# Shaping a nanobody against a DUF4097 domain-containing protein

The target is a DUF4097 domain-containing protein from Lachnospiraceae, or possibly one domain of it: MIQVNISLSTGDINFFASVSKLAKIKAITGNIRVENTSAGALDLSVTTGKVTVSGATCRDDITVDVVTGSAYLTDSSCRSVISSGITGSISLNNVIQEVRMDRKNE

The starting binder is a 118-residue nanobody: QVKLEESGGGLVQAGGSLRLSCAASGRTSSIRGMGWFRQTPGKERELVAAIAWSLGGAHYADSVKGRFTISRDNAKSTVYLQMNSLKPEDTAVYYCAAAGPYYNEKYWGPGTQVTVSS

In silico complex, binder last:
Amino acid sequence: MIQVNISLSTGDINFFASVSKLAKIKAITGNIRVENTSAGALDLSVTTGKVTVSGATCRDDITVDVVTGSAYLTDSSCRSVISSGITGSISLNNVIQEVRMDRKNE
Amino acid sequence: QVKLEESGGGLVQAGGSLRLSCAASGRTSSIRGMGWFRQTPGKERELVAAIAWSLGGAHYADSVKGRFTISRDNAKSTVYLQMNSLKPEDTAVYYCAAAGPYYNEKYWGPGTQVTVSS
Repeated sequence: MIQVNISLSTGDINFFASVSKLAKIKAITGNIRVENTSAGALDLSVTTGKVTVSGATCRDDITVDVVTGSAYLTDSSCRSVISSGITGSISLNNVIQEVRMDRKNE
Repeated sequence: QVKLEESGGGLVQAGGSLRLSCAASGRTSSIRGMGWFRQTPGKERELVAAIAWSLGGAHYADSVKGRFTISRDNAKSTVYLQMNSLKPEDTAVYYCAAAGPYYNEKYWGPGTQVTVSS
């Protein structure tokens, strides 16, 4: 696959693939699970729910936006993890980043 | 930096309605989501409603579901909270919040008082 763009209103998305460029996965209510995936970049968004990433290898950023809920990333590598949320938490375990980003990197 | 300004608070009788507005200015292109929180003295701020900026999906606290509606106008960088069937327990300072592109990057408004008399 070169690019992937998946959108769902309600439900769960389970993703396992090799994507040469961008995998963009969005849900309004539900959970996104990405396992054992290689990509150029990952862009994962949920309004209400959970994002789980396990075993991802990305050349560029993993972006995770969860407006309400939580994100869990394990055993992954990327350029940077960029994440946002109104409530909830992000948990990183064994995630290798080439560059760590924060809101005051100027 | 993002600046938030709330309006629309006030005094209303139980069963009444109010509509809150929150306008964002500054680096608004970085906003990923917006929401409303409320706080009574001696308690932590609690989430009332939140909306994803791009997707428009909304989340509501159980205590307001079916009574409150969050909406957004991306062109005006503004979020709204329509509050119907108000109860005395809805009395609080209501704060607008915006999430930036990094975790824990949140911007807060100064708050607007909502008082619901019985």

The site lies across the target's beta strands and adjoining loops, including Lys26 to Ile28, Ser45 to Thr48, Asp65 to Gly69 and Ile82 to Ile90. Numbering is sequential along each chain and follows no antibody scheme.

All structures and binding outcomes here are computed predictions, and none is measured. Each variant carries one or more binder swaps and is compared with the parent sequence, the best design up to that point.

## 1. A50T, L55V and A98V

The starting binder has no reliable placement on the target, so the contacts of its Ala50 and Leu55 in CDR2 and Ala98 in CDR3 are unknown. Is the A50T, L55V and A98V variant predicted to bind more strongly?

No, it is predicted to bind more weakly and is dropped. Each swap adds branching near the backbone, but placement stays uncertain and none can be singled out.

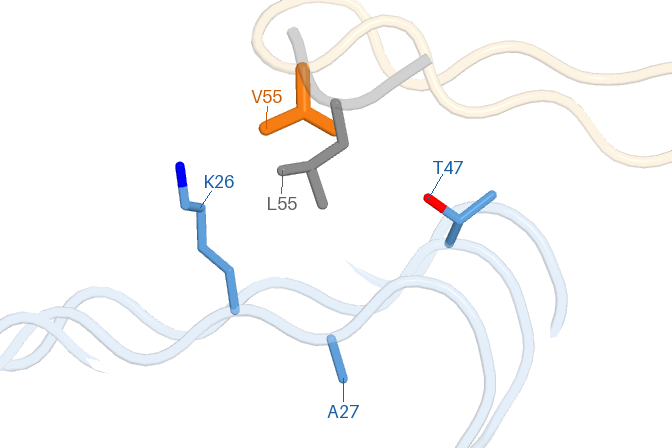
L55V is shown with the old side chain gray, the new one orange, and target Lys26, Ala27 and Thr47 blue. Each close-up shows one of several predicted models, with close polar atoms joined by dashes; the text follows the consensus of the predictions, so the two can differ.

## 2. G100D

Binder Gly100 sits in CDR3, with no established partner. If we introduce G100D, should we expect the binder to improve?

No, expect a decline, so glycine stays. Aspartate adds charge and restricts the backbone, though without a dependable complex the cause is unknown.

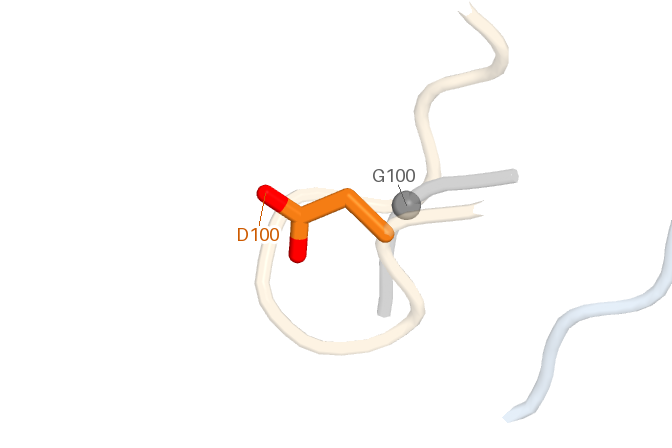
G100D is shown with no target residue near enough to draw.

## 3. A98S, P101T and Y102W

These swaps alter CDR3 residues whose contacts are unresolved. Is predicted binding lost with A98S, P101T and Y102W?

No, the prediction is about the same. Added hydroxyls and a larger aromatic ring leave the binder's position unsettled, and the parent sequence stands.

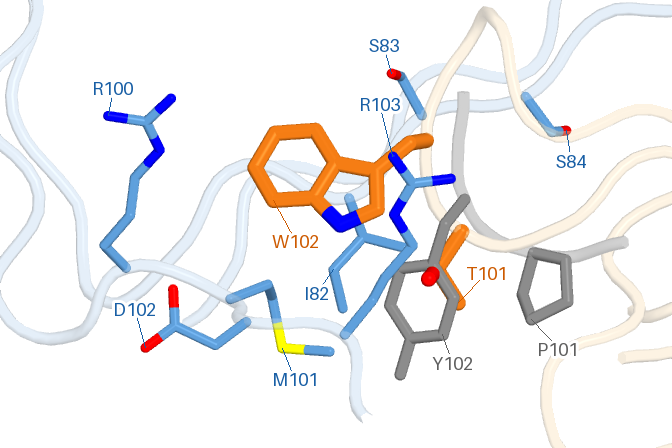
Y102W and P101T appear with target Ile82 to Ser84 and Arg100 to Arg103.

## 4. R32I, G57F and K106R

Binder Arg32 in CDR1, Gly57 in CDR2 and Lys106 in CDR3 have no assignable contacts. In the model, do R32I, G57F and K106R tighten or loosen the complex?

They loosen the modelled complex and are discarded. The variant loses a positive charge and gains hydrophobic bulk, but no trustworthy contacts explain the decline.

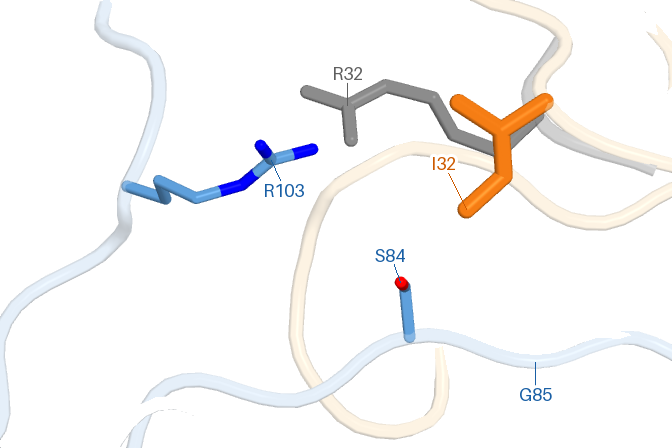
R32I appears with target Ser84, Gly85 and Arg103, with the old binder laid onto the new pose.

## 5. A97P

Binder Ala97 lies at the base of CDR3, its partners unknown. Can you tell whether A97P compromises predicted binding?

Yes, predicted binding is compromised, and alanine stays. Proline removes a backbone hydrogen-bond donor and might distort the loop, though the complex is too uncertain to show this.

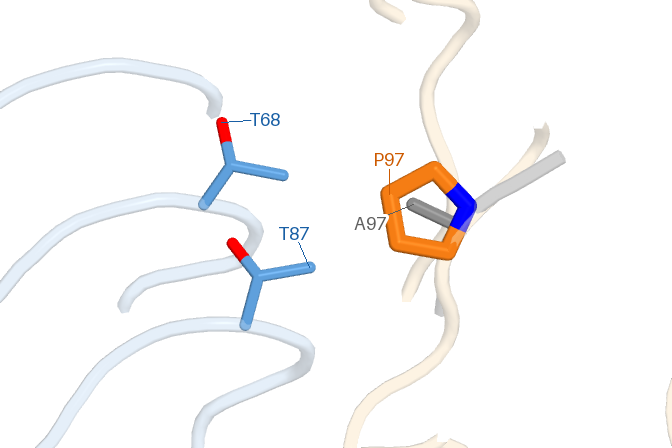
A97P appears with target Thr68 and Thr87, with the old binder superimposed on the new pose.

## 6. K106R

Binder Lys106, still without defined contacts, now changes alone. Is the K106R variant predicted to bind more strongly?

No, its predicted binding is comparable, and lysine stays. Placement remains unclear, but one long, positive side chain plausibly substitutes for another. This suggests that the decline in variant 4 involves R32I, G57F or both.

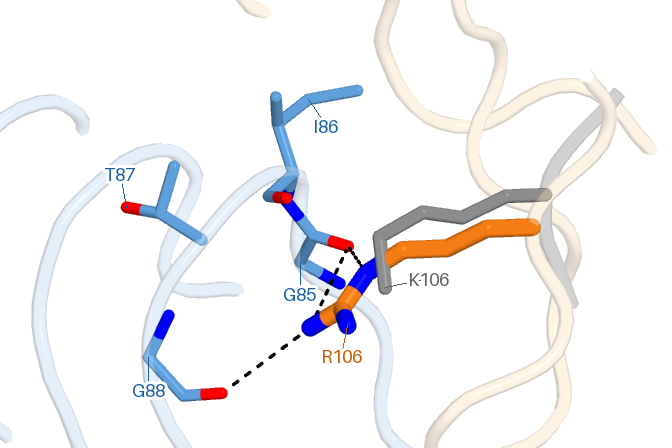
K106R appears with target Gly85, Ile86, Thr87 and Gly88.

## 7. A52L

Binder Ala52 is a small CDR2 residue with no known partner. If we introduce A52L, should we expect an improvement?

No, expect a decline, and the swap is set aside. Leucine may crowd its surroundings, but there is no reliable arrangement in which to check.

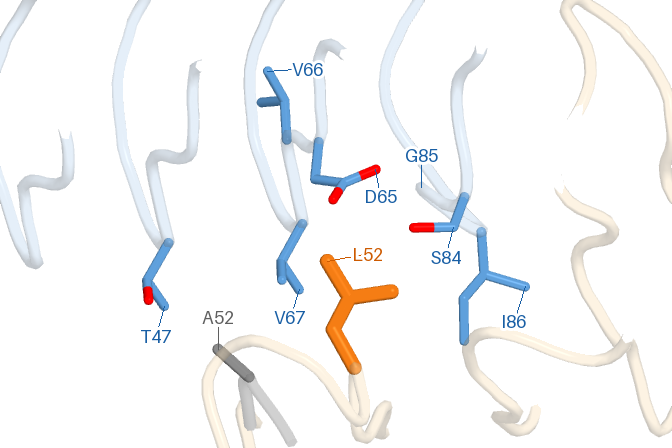
A52L appears with target Thr47, Asp65 to Val67 and Ser84 to Ile86.

## 8. G56D

Binder Gly56, in CDR2, also has undetermined contacts. Is predicted binding lost with G56D?

No, predicted binding improves, and this variant becomes the parent sequence. The binder now takes a definable position, with its Asp56 just grazing target Ile28 and Thr47. Such faint contact does not explain the gain, although replacing flexible glycine may steady the loop.

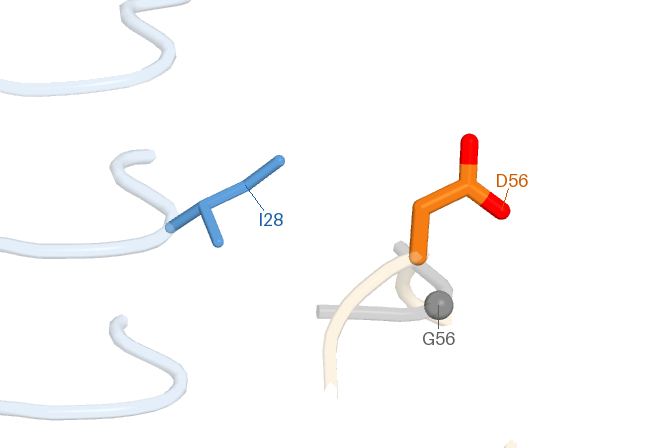
G56D appears with target Ile28.

## 9. A58G

Binder Ala58, in CDR2, brushes target Thr47. In the model, does A58G tighten or loosen the complex?

Neither, as modelled binding is about the same, so alanine stays. The binder shifts, and its Gly58 skims target Ile28. Binder His59 trades its hydrogen bond with target Thr48 for one with Thr29, and binder Tyr103 gains a backbone bond with target Ser83. Binder Ala97 replaces Ala50 against target Ile86, while binder Leu47 leaves target Thr87. The gains and losses may cancel.

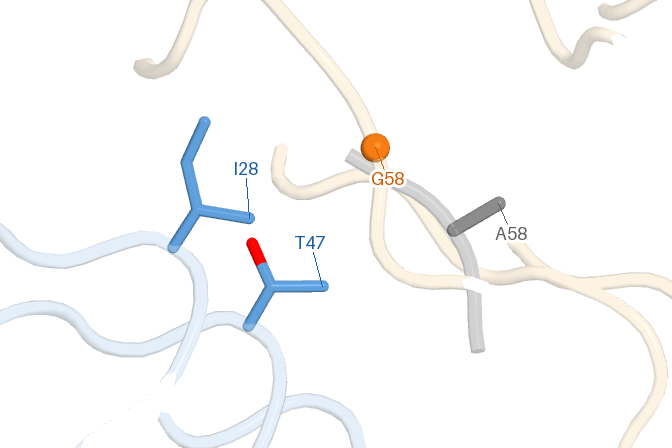
A58G appears with target Ile28 and Thr47.

## 10. Y102S

Binder Tyr102, in CDR3, rests against target Met101. Can you tell whether Y102S compromises predicted binding?

No, predicted binding is intact, though without a gain the swap is not kept. Binder Ser102 makes a backbone-to-backbone hydrogen bond with target Ser83, which may offset the lost ring packing.

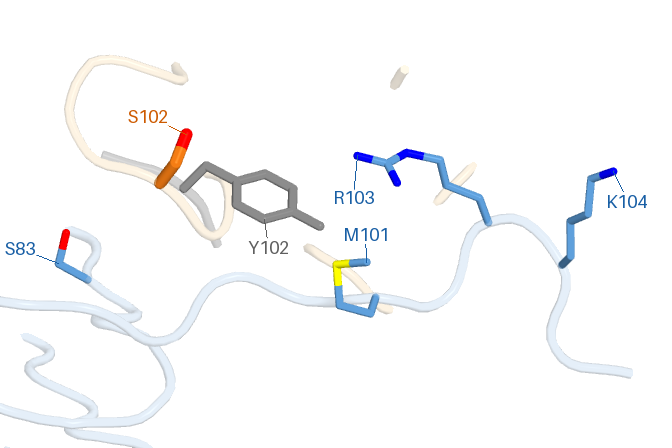
Y102S appears with target Ser83, Met101, Arg103 and Lys104.

## 11. G33I, A97L and P101N

Binder Gly33 in CDR1 and Ala97 in CDR3 scarcely reach target Ile86, while binder Pro101 grazes target Ile82 and Ser83. Is the G33I, A97L and P101N variant predicted to bind more strongly?

Yes, stronger binding is predicted, and all three swaps enter the parent sequence. Binder Ile33 nestles against target Val67, Ser84, Gly85 and Ile86, and binder Leu97 also meets that isoleucine. Binder Asn101 lies against target Ile82 and pairs its backbone with target Ser83.

Elsewhere, binder Leu47 moves from target Thr87 to Ile86, and binder Ser54 gains hydrogen bonds to target Lys26 and Ser45, while binder Ala50 and His59 lose packing. Covering hydrophobic surface and freeing the backbone from proline could both help, but their shares cannot be separated.

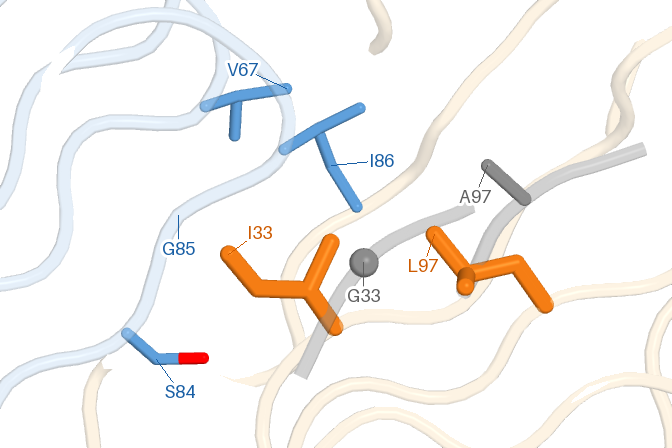
G33I and A97L appear with target Val67, Ser84, Gly85 and Ile86.

## 12. Y102N

In this parent sequence, binder Tyr102 forms a backbone-to-backbone hydrogen bond with target Ser83. If we introduce Y102N, should we expect the binder to improve?

Yes, improvement is expected, and the swap is carried forward. Asparagine keeps the backbone bond, binder Tyr103 gains packing against target Ser84, and binder Lys106 hydrogen-bonds to the backbone of target Gly85. The neighbouring residues may settle better around asparagine. Smaller size alone is a doubtful explanation, since serine brings no gain in an earlier parent sequence.

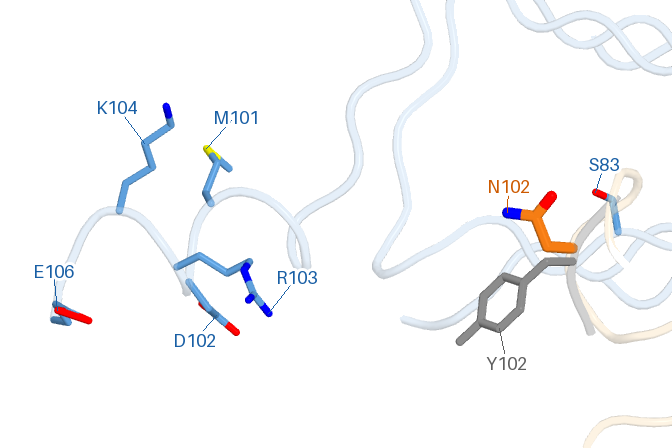
Y102N appears with target Ser83, Met101 to Lys104 and Glu106.

## 13. A58G

Binder Ala58 still makes only glancing contact with target Thr47. In the current parent sequence, does A58G tighten or loosen the modelled complex?

It tightens the modelled complex and is kept. Glycine itself hardly touches target Thr47, but binder Gly57 now bonds to that residue through its backbone. Binder Leu55 meets target Ile28, and binder His59 hydrogen-bonds to target Thr68. Binder Ser54 loses its bond to target Asp65, and binder Lys106 its packing against target Ile86.

Glycine may let CDR2 fit more closely. Its neutral result in variant 9 suggests that the benefit depends on the swaps adopted since.

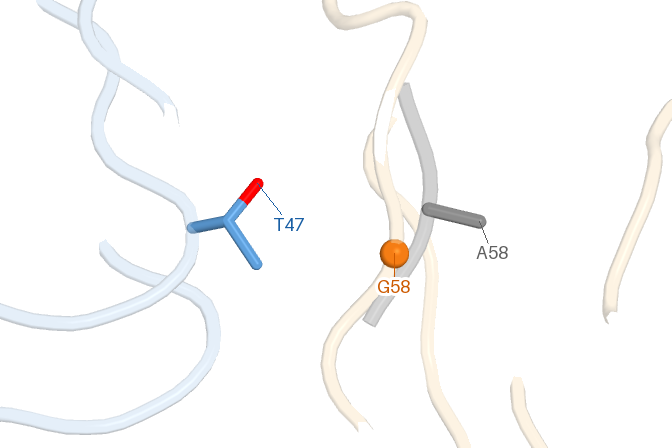
A58G appears with target Thr47.

## 14. I33S, L97M and N101V

Binder Ile33 covers target Val67 and Ser84 to Ile86, binder Leu97 meets target Ile86, and binder Asn101 engages target Ile82 and Ser83. Is predicted binding lost with I33S, L97M and N101V?

Yes, predicted binding declines sharply, and the parent sequence stands. Binder Ser33 and Met97 pack only against target Ile86, and binder Val101 loses the backbone bond with target Ser83. Binder Arg32, Leu47 and Ser54 also lose contacts, although Ala50 and Lys106 gain some. Reduced hydrophobic cover and broken backbone pairing are plausible causes, but neither is isolated.

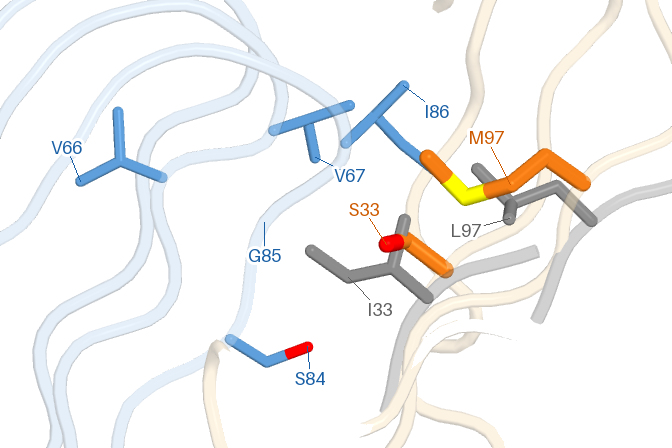
I33S and L97M appear with target Val66, Val67 and Ser84 to Ile86.

## 15. G57V

Binder Gly57 hydrogen-bonds through its backbone to target Thr47. Can you tell whether G57V compromises predicted binding?

No, predicted binding is essentially unchanged, and glycine stays. Valine preserves the bond and leans against target Ile28. The backbone interaction seems to matter more here than extra packing.

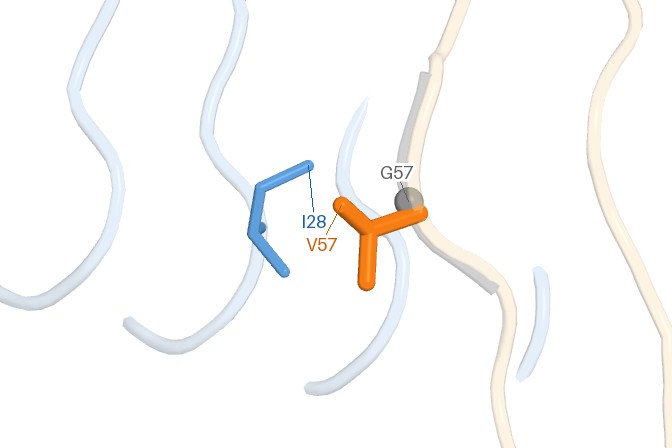
G57V appears with target Ile28.

## 16. A99G

Binder Ala99, in CDR3, lightly contacts target Ser84, Gly85 and Ile86. Is the A99G variant predicted to bind more strongly?

No, weaker binding is predicted, so alanine is retained. Glycine grazes only target Ser84, and binder Tyr103 loses its hydrogen bond to the backbone of target Ser89. Alanine may help by holding CDR3 in shape.

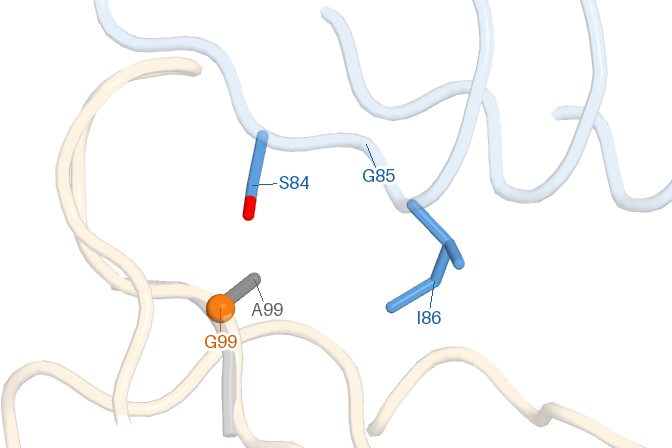
A99G appears with target Ser84, Gly85 and Ile86.

## 17. S29F, L97A and Y103F

Binder Ser29, in CDR1, has no lasting contact, and binder Leu97 touches target Ile86. Binder Tyr103 lies along target Ser83 to Ile90, hydrogen-bonding to the backbones of target Thr87, Gly88 and Ser89. If we introduce S29F, L97A and Y103F, should we expect an improvement?

No, expect a large decline, and none is kept. Binder Phe29 finds no steady partner, and binder Ala97 still meets target Ile86. Binder Phe103 keeps its backbone pairing with target Ser83 and some packing, but the hydroxyl's bonds are gone. Binder Arg32 and Ile33 lose contacts as Phe37, Leu47 and Ala50 gain others. The missing hydroxyl is a likely contributor, though Y103F is not tested alone.

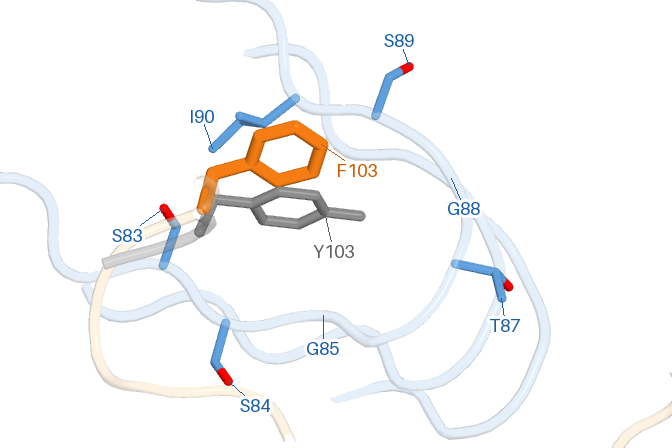
Y103F appears with target Ser83 to Gly85 and Thr87 to Ile90.

## 18. L97Q

Binder Leu97 presses against target Ile86. In the model, does L97Q tighten or loosen the complex?

Neither, as modelled binding is comparable, and leucine stays. Glutamine only brushes target Ile86, and binder Tyr103 loses its bond to target Ser89. Leucine's packing therefore seems dispensable, perhaps because other binder residues cover the same isoleucine. Losing the Ser89 bond is also unlikely to explain variant 16 by itself.

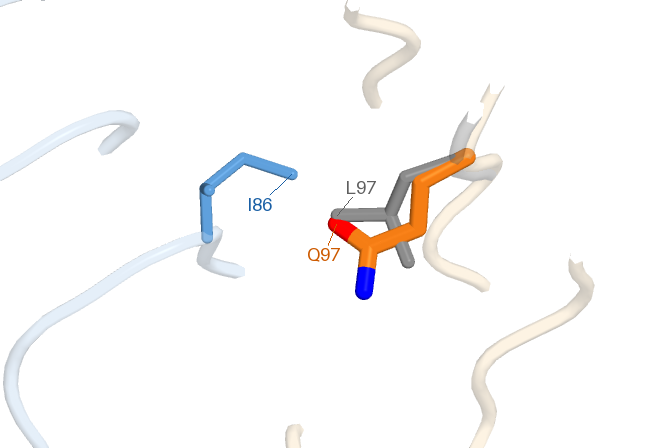
L97Q appears with target Ile86.

## 19. K106N

Binder Lys106 hydrogen-bonds to the backbone of target Gly85. Is predicted binding lost with K106N?

Yes, predicted binding falls steeply, so lysine stays. Asparagine scarcely reaches target Gly85, binder Arg32 leaves target Ile82, and binder Tyr103 loses its bond to target Gly88. Length, positive charge or both probably matter, which fits arginine's neutral result in the poorly defined complex of variant 6.

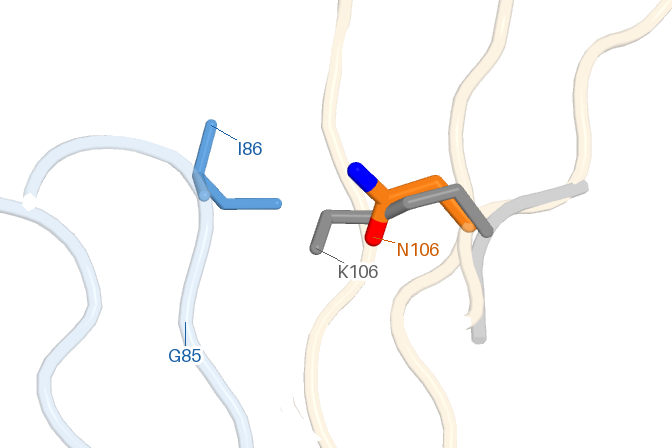
K106N appears with target Gly85 and Ile86.

## What this target wants from a binder

The best design is variant 13, carrying G33I, G56D, A58G, A97L, P101N and Y102N. It is predicted to bind far better than the start, with a confidently modelled interface.

Its sequence is: QVKLEESGGGLVQAGGSLRLSCAASGRTSSIRIMGWFRQTPGKERELVAAIAWSLDGGHYADSVKGRFTISRDNAKSTVYLQMNSLKPEDTAVYYCLAAGNNYNEKYWGPGTQVTVSS

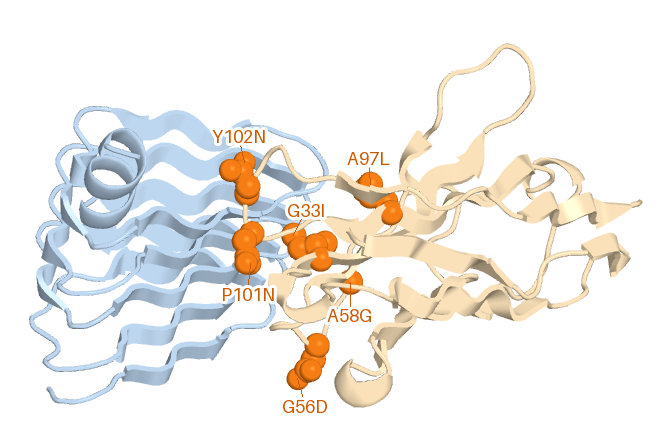
The whole final complex shows the target in pale blue, the binder in pale orange, and side chains that differ from the start as orange spheres.

The predictions favor hydrophobic cover over target Ile86, supplied by binder Ile33, framework residues Phe37 and Leu47, and Leu97, where glutamine is also tolerated. They also favor hydrogen bonds to the nearby target backbone. Binder Asn101 and Tyr103 pair with target Ser83, the tyrosine hydroxyl reaches target Thr87 to Ser89, and the long, positive binder Lys106 reaches target Gly85. Alongside them, binder Arg32 forms a salt bridge with target Asp65.

In CDR2, binder Ser54, Gly57 and His59 supply hydrogen bonds, and Leu55 supplies packing around target Ile28 and Thr47. The predictions favor binder Asp56, Gly58, Ala99 and Asn102 as well, probably for their effects on loop shape.

They argue against a short, neutral side chain at binder position 106 and against glycine at 99. Shrinking binder Ile33, placing valine at 101 and removing the Tyr103 hydroxyl also look risky, although that evidence comes only from combined swaps.